Client: The target is the electron transfer flavoprotein subunit beta from Enterobacterales, possibly just one domain of it: LICARLSNIPGQAGVNEIGAGPVVYRTGIIIIQLFVPAGSGSKLITETADKLRELFEFQDDDRLSYQAVSSIAVGEKNGWFQLNLQIPY

The starting design is a 92-residue minibinder: SEEERYEAFEAALEAEFRASDEKNPSVKIVLDDNGRVRRIYVRLPRGPGADNNEILLHAARRVIREFGLSEDEEITLYPPGDPDPLLQPLLQ

Here is the predicted structure of the unmutated complex.
């Protein structure tokens, strides 16, 4: 049993490259927050995070080019254990 | 039971989301014990920023396709009447 909450933090208009062709490189960060009930052990959340890293890290999908994924174990609170992934694009 | 744990977990997360600022788009995906998608909650605020919604839904669709849908999945859209739900092609 695991919940993933996805959100997007868009970057400031990604125009560091003046006039570089048809220029719509979007930049920003996809955030995925993973939650499991505390006491469930760490294997499920860790395996899920590993699958998400492989799904996104250095992959392209015709709309976005994802970069290196980082993870942050937030820890337990209020009966859950939380782990965050940051997926720049 | 597993269903009682699912419902309690889901309800507590939903209450936390309702208490948070609802101005930002989000997608919440609940996986079952087999790692398949059982619930999808989609919050897309109306108004400017449709590009942000598109990016979020695009990434969410990528995740959902990787994990697959369970046999009893349920999808909830928070502004009702979204004419292009991200997940419709995956339900076929």

What does the site look like?

Consultant: The binder's first strand pairs with the target's strand from I2 to L6. Binder helix 1 lies against the target's C3, F35, P37 and W80, while helix 2 reaches its L52, L55 and F56 and the charged D61 and R63. These structures and all the binding effects, however plausible, are computed rather than measured.

Client: Take the binder replacements S26->A, E54->D and H58->R. S26 grazes the target's R5 and L6, E54 forms a salt bridge with its R63, and H58 hydrogen-bonds to its D61.

Consultant: Predicted affinity is about the same, so the parent sequence stays. D54 keeps the bridge. R58 pairs with target D62 but sits near the like-charged R63, and binder R62 loses its bridge to D61, so gains and losses may cancel.

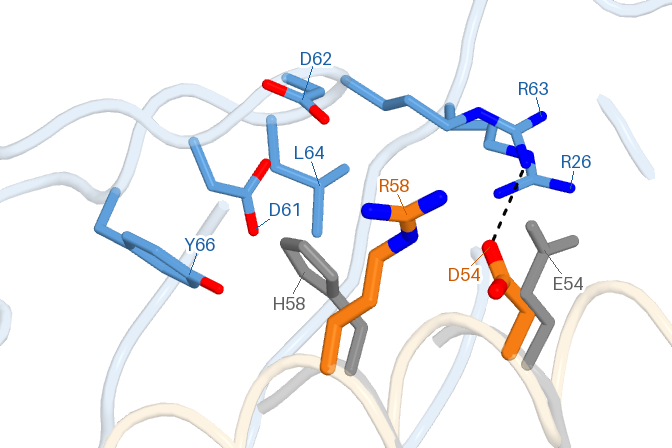
H58->R and E54->D near target D61, D62 and R63, with old side chains gray, new ones orange and target residues blue. Dashes in these pictures mark polar contacts in a single prediction; some don't hold up in repeat predictions, and the text doesn't count them.

Client: What about D33->L with L56->D? Loop residue D33 hydrogen-bonds to the backbone of target L1, and L56 in helix 2 rests on target L6 and S7.

Consultant: This is a poorer predicted binder. L33 cannot make that hydrogen bond, and D56 gives up L6 while bonding to the backbone of target N8. Putting a charge beside a leucine is a plausible cost, though either replacement could be responsible.

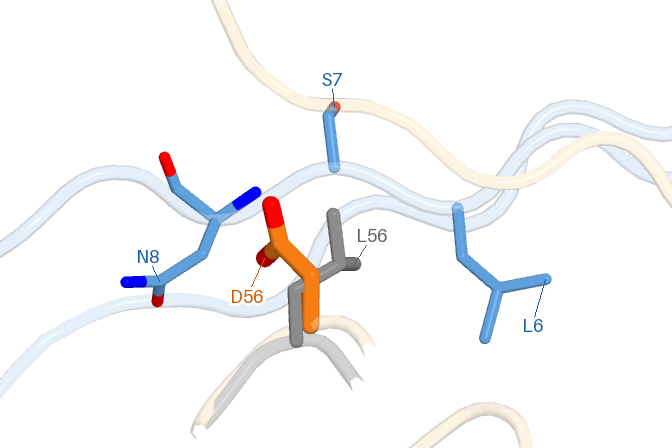
L56->D beside target L6, S7 and N8.

Client: And E54->D with A60->R? E54 bridges to target R63, while A60, also in helix 2, only brushes target L6.

Consultant: No real change in affinity is expected. D54 pairs with both R26 and R63 of the target, and R60 remains marginal. Binder I29 and A59 lose nonpolar contacts, perhaps offsetting the extra bridge.

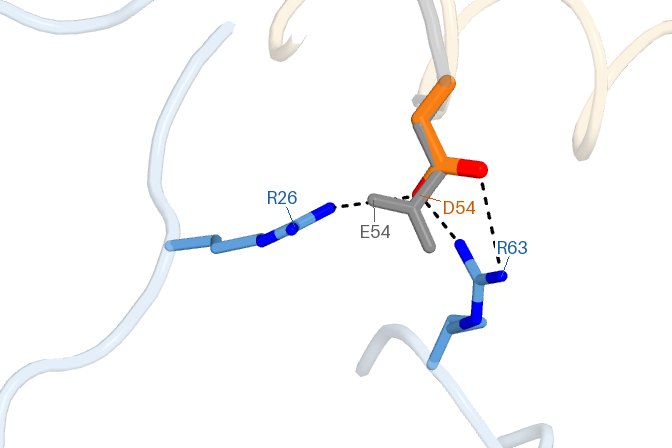
E54->D with target R26 and R63.

Client: In the binder's strand, K28 and V30 both touch target C3. How do K28->Y and V30->L fare?

Consultant: The design is a comparable predicted binder. Y28 adds a hydrogen bond to target R5 and L30 reaches target L1, but binder F9 loses C3. Larger side chains seem to fit here without a net benefit.

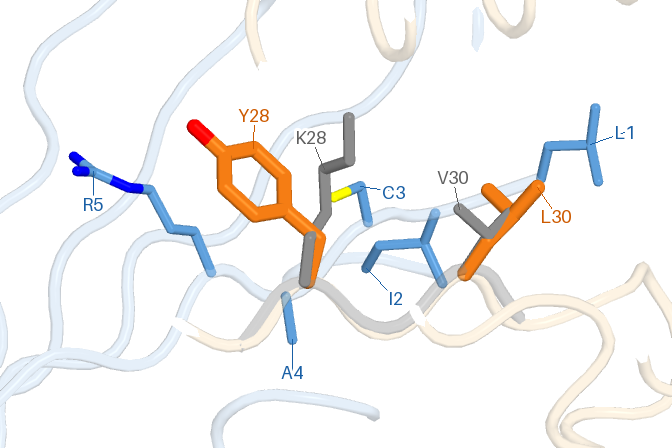
K28->Y and V30->L along the target's L1 to R5.

Client: Consider Y6->D, L56->I and H58->R. On the target, Y6 in helix 1 touches L1, L56 touches L6 and S7, and H58 touches D61 and R63.

Consultant: Modelled affinity hardly moves, and the starting design remains the parent sequence. D6 still meets L1, and I56 shifts to S7 and N8. R58 again gains target D62 at the likely price of repulsion from R63.

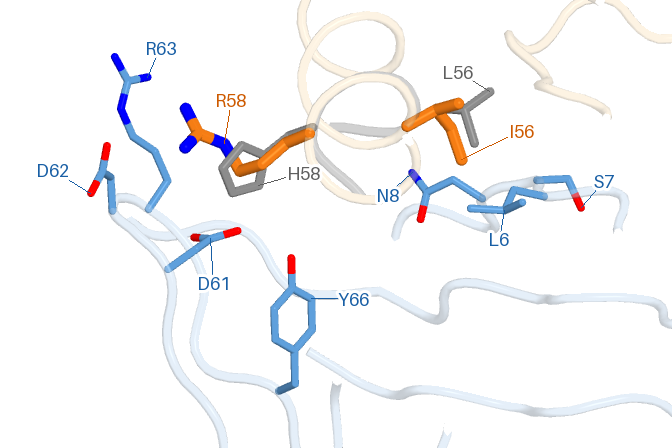
H58->R and L56->I with target L6 to N8 and D61 to R63.

Client: What of K28->L with N52->Q? K28 lies on target C3, and N52 in helix 2 hydrogen-bonds to target N8 and touches P10.

Consultant: The pair is expected to enhance affinity, and this design becomes the parent sequence. L28 lies against target R5, while Q52 keeps the N8 bond and the P10 contact. Leucine may suit the nonpolar stem of that arginine while removing a nearby positive charge, but the two effects cannot be separated.

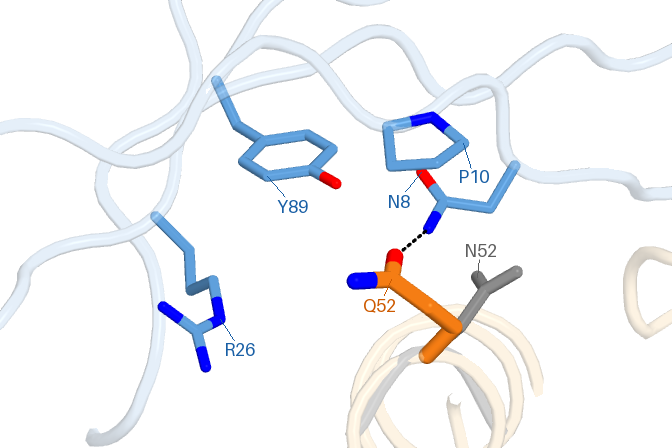
N52->Q with target N8, P10, R26 and Y89.

Client: Next come Y6->D, V63->I and E73->V. Y6 now touches the target's L1 and P37, V63 in helix 2 meets its L52 and F56, and loop residue E73 has no lasting contact.

Consultant: That gives a better predicted binder, and all three enter the parent sequence. I63 adds target L6 to its neighbours, D6 retains only L1, and V73 stays off the interface. Binder S26 also gains hydrogen bonds to target R5 and the L6 backbone. Isoleucine probably fills the hydrophobic patch more fully, though no design tests it alone.

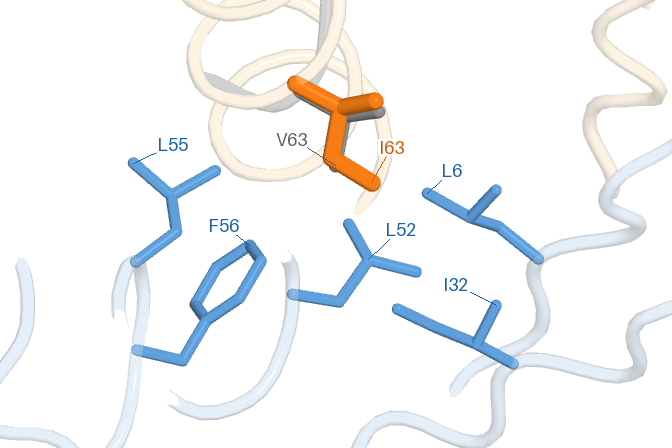
V63->I among target L6, I32, L52, L55 and F56.

Client: How about R5->Y and D33->N? The binder's own R5, in helix 1, rests on target P37, and D33 now only skims target L1.

Consultant: They are expected to reduce affinity. Y5 keeps P37 and adds a hydrogen bond to the backbone of target A38, N33 remains peripheral, and binder F67 loses target T48. These small shifts do not readily explain the decline.

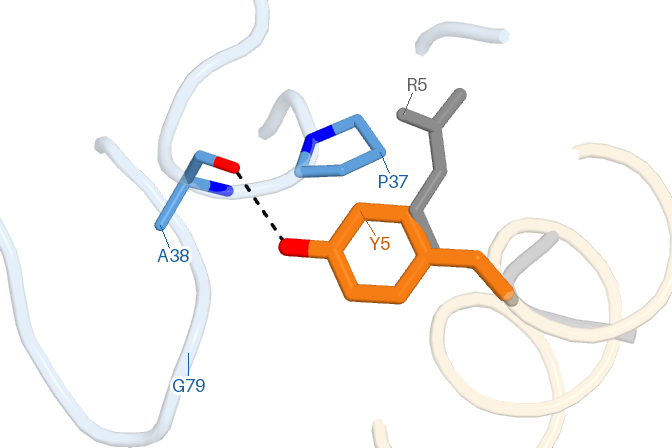
R5->Y near target P37, A38 and G79.

Client: Suppose we take D6->V, F9->R and Q52->N. D6 touches target L1, and Q52 bonds to target N8. F9 in helix 1 sits among the target's L1, C3, F35, V36, P37 and W80.

Consultant: A poorer predicted binder results. V6 keeps L1, but N52 loses the N8 bond and R9 holds only P37 and W80. The likeliest cause is exchanging an aromatic ring for a charge in a hydrophobic pocket.

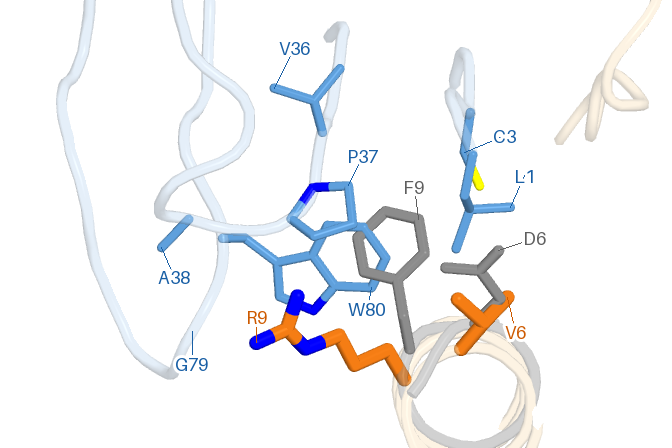
F9->R and D6->V with target L1, C3, V36, P37 and W80.

Client: And L13->M with R46->S? L13 in helix 1 lies on target C3, F35 and W80, whereas loop residue R46 has no stable partner on the target.

Consultant: Expected affinity is essentially unchanged. M13 keeps the same neighbours, as a flexible nonpolar side chain of similar size might, and S46 stays away from the target.

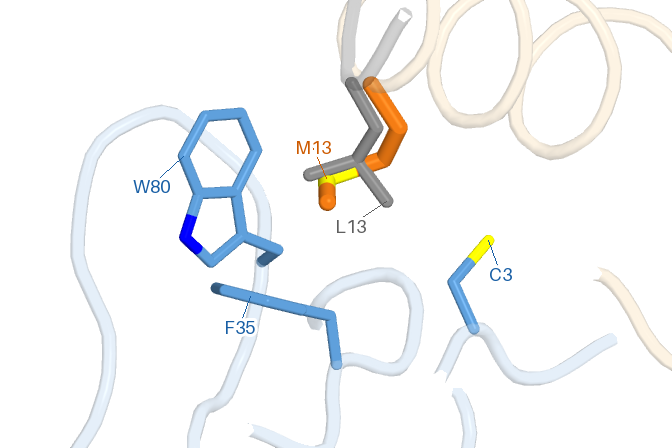
L13->M against target C3, F35 and W80.

Client: What happens with S26->R, L28->I and F67->Y? S26 bonds to the target's R5 and L6, L28 touches that same R5, and F67 in helix 2 covers the target's T48, K51 and L52.

Consultant: The combination is expected to reduce affinity. R26 of the binder loses serine's hydrogen bonds and brings a positive charge close to target R5. I28 keeps its contact, Y67 retains only K51, and binder L13 and F17 lose contacts too. Both repulsion and looser packing probably contribute.

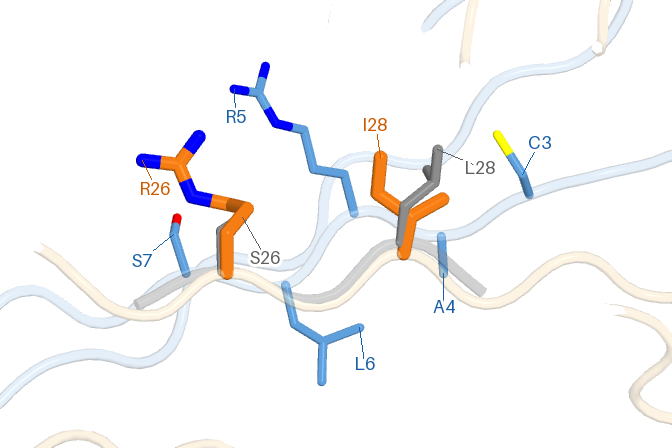
S26->R and L28->I along the target's C3 to S7.

Client: Now L31->K and I55->L. L31 pairs through its backbone with target I2 and leans on it, while I55 in helix 2 touches target R26 and Y89.

Consultant: As a predicted binder, this is level with the parent sequence. K31 preserves both interactions with I2, presumably because backbone pairing accepts varied side chains. L55 moves to target L64, apparently a fair trade.

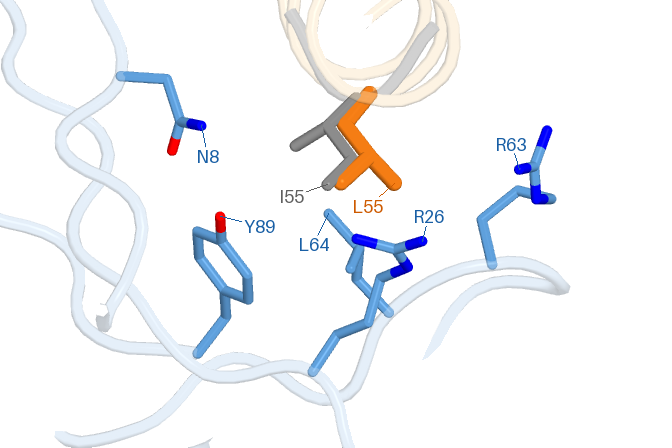
I55->L with target N8, R26, R63, L64 and Y89.

Client: What about E16->L with L31->V? E16 in helix 1 is at the edge of target W80, and L31 pairs with target I2.

Consultant: Again, predicted affinity holds steady. V31 maintains the pairing and L16 settles on W80, but binder S26 loses its hydrogen bonds, which may cancel any gain.

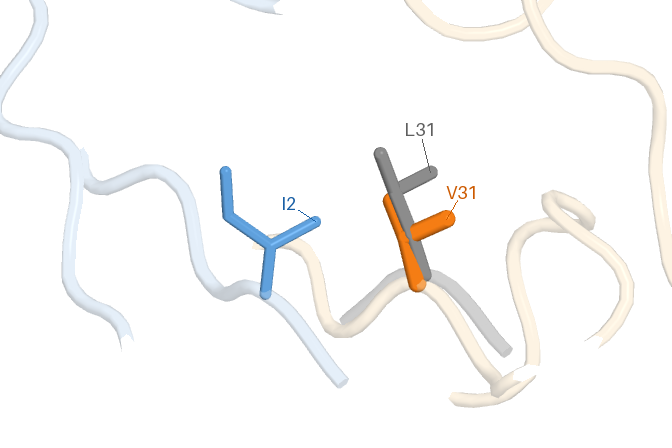
L31->V beside target I2.

Client: Take F17->V and S26->D. F17 in helix 1 lies against target R5, and S26 hydrogen-bonds to that arginine and the backbone of target L6.

Consultant: This is a much poorer predicted binder. V17 no longer reaches the target, and D26 touches R5 without a salt bridge or either hydrogen bond. Binder helix 1 also loses contact with target L1. Disturbing two partners of R5 at once may unsettle this whole side of the interface.

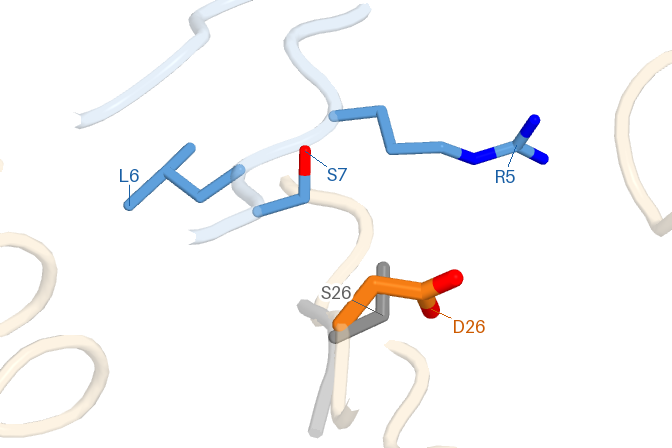
S26->D near target R5, L6 and S7.

Client: How do L13->Q and I63->L compare? On the target, L13 meets C3, F35 and W80, and I63 meets L6, L52 and F56.

Consultant: Little difference in affinity is expected. Q13 loses W80 and L63 loses F56, but both keep their other neighbours. Retaining similar bulk may be enough, even with a polar group at position 13.

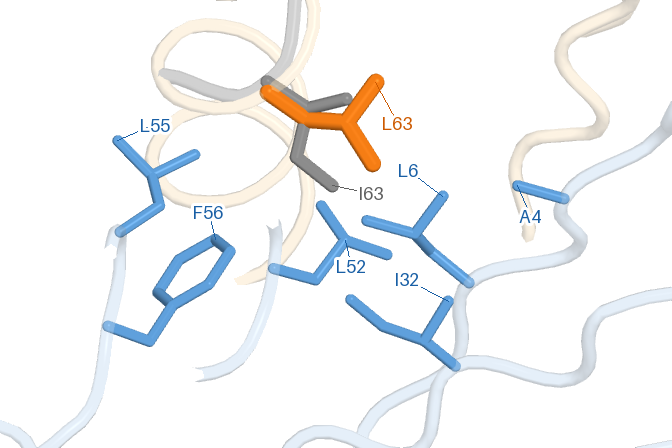
I63->L among target A4, L6, I32, L52, L55 and F56.

Client: And F17->L with E54->L? F17 rests on target R5, and E54 forms its salt bridge with target R63.

Consultant: Together they are expected to reduce affinity. Neither leucine keeps a steady contact, and binder H58 lets go of target D61 and R63. The target's arginines seem better served by an aromatic face and an acid, although the cost cannot be divided between the replacements.

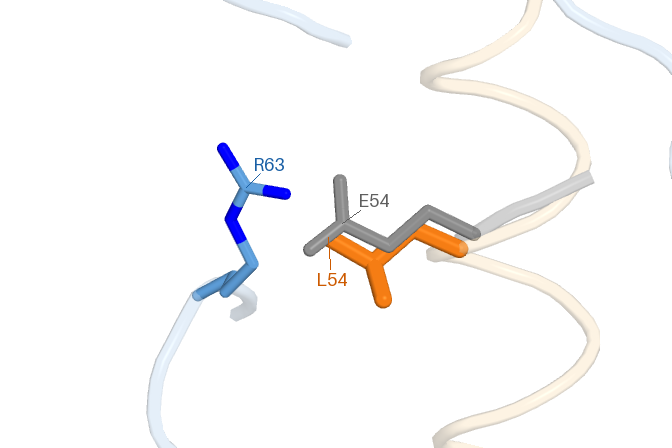
E54->L near target R63.

Client: Consider L13->M, G49->A and D51->P. L13 sits on target C3, F35 and W80, loop residue G49 has no firm contact, and D51 in helix 2 grazes target R26.

Consultant: The design is neither a better nor a poorer predicted binder. M13 again preserves leucine's contacts, while A49 and P51 stay clear of the target, which probably explains their tolerance.

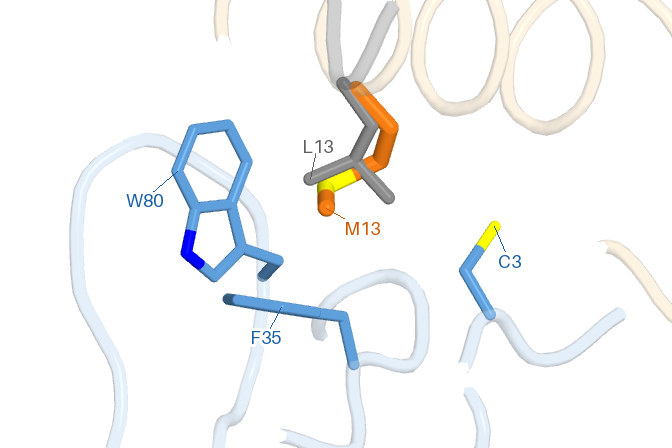
L13->M with target C3, F35 and W80.

Client: What about V27->T, L31->R and R62->F? V27 and L31 pair with the backbone of target L6 and I2. R62 in helix 2 bonds to the target's L55 backbone, bridges to its D61, and lies along its L55, F56 and Y66.

Consultant: These are expected to reduce affinity sharply. The binder adopts a different pose, and none of the new residues holds a steady contact. Phenylalanine cannot supply arginine's polar bonds, a plausible trigger, but the strand replacements may share the blame.

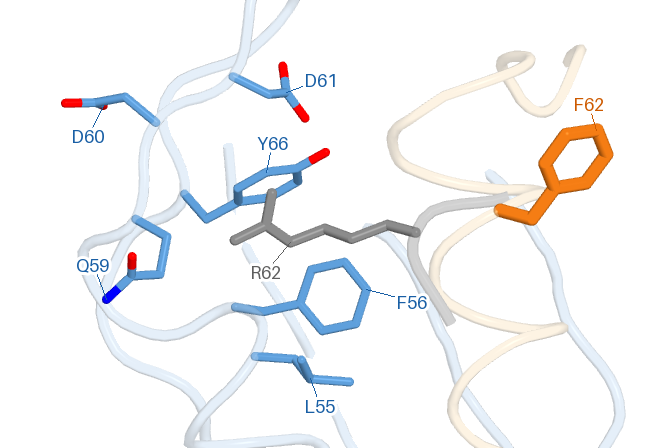
R62->F with target L55, F56, Q59, D60, D61 and Y66.

Client: Which design is best overall?

Consultant: The parent sequence carrying Y6->D, K28->L, N52->Q, V63->I and E73->V is a far better predicted binder than the start, and its modelled interface is confident: SEEERDEAFEAALEAEFRASDEKNPSVLIVLDDNGRVRRIYVRLPRGPGADQNEILLHAARRIIREFGLSEDVEITLYPPGDPDPLLQPLLQ

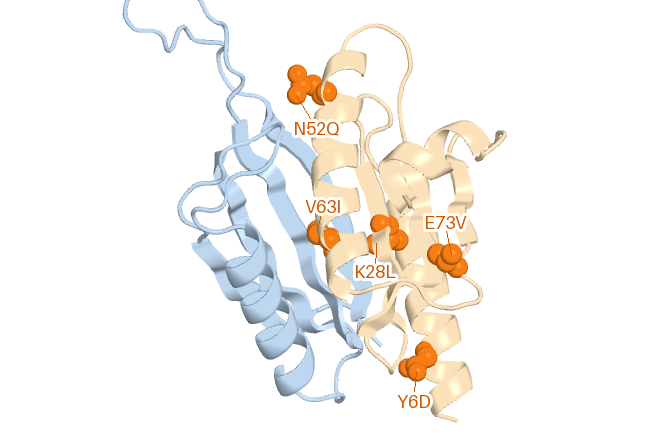
The final complex, with the target pale blue, the binder pale orange and side chains that differ from the start as orange spheres.

Client: So what does this target want from a binder?

Consultant: The predictions favor backbone pairing through binder positions 27, 29 and 31, with hydrophobic packing on both sides. That means F9 in the pocket by target F35 and W80, a medium-sized residue at 13, and isoleucine or leucine at 63 with F67 against target L52. Around target R5, they favor an aromatic ring at 17, leucine at 28 and a small, uncharged residue at 26. Along helix 2, they favor glutamine at 52 for target N8, a nonpolar residue at 56, an acid at 54 for target R63, and arginine at 62 for target L55 and D61.

Most of this is inferred from combined replacements. With that caution, the predictions argue against charges at 9, 26 or 56, shrinking F17, and stripping the polar groups from 54 or 62.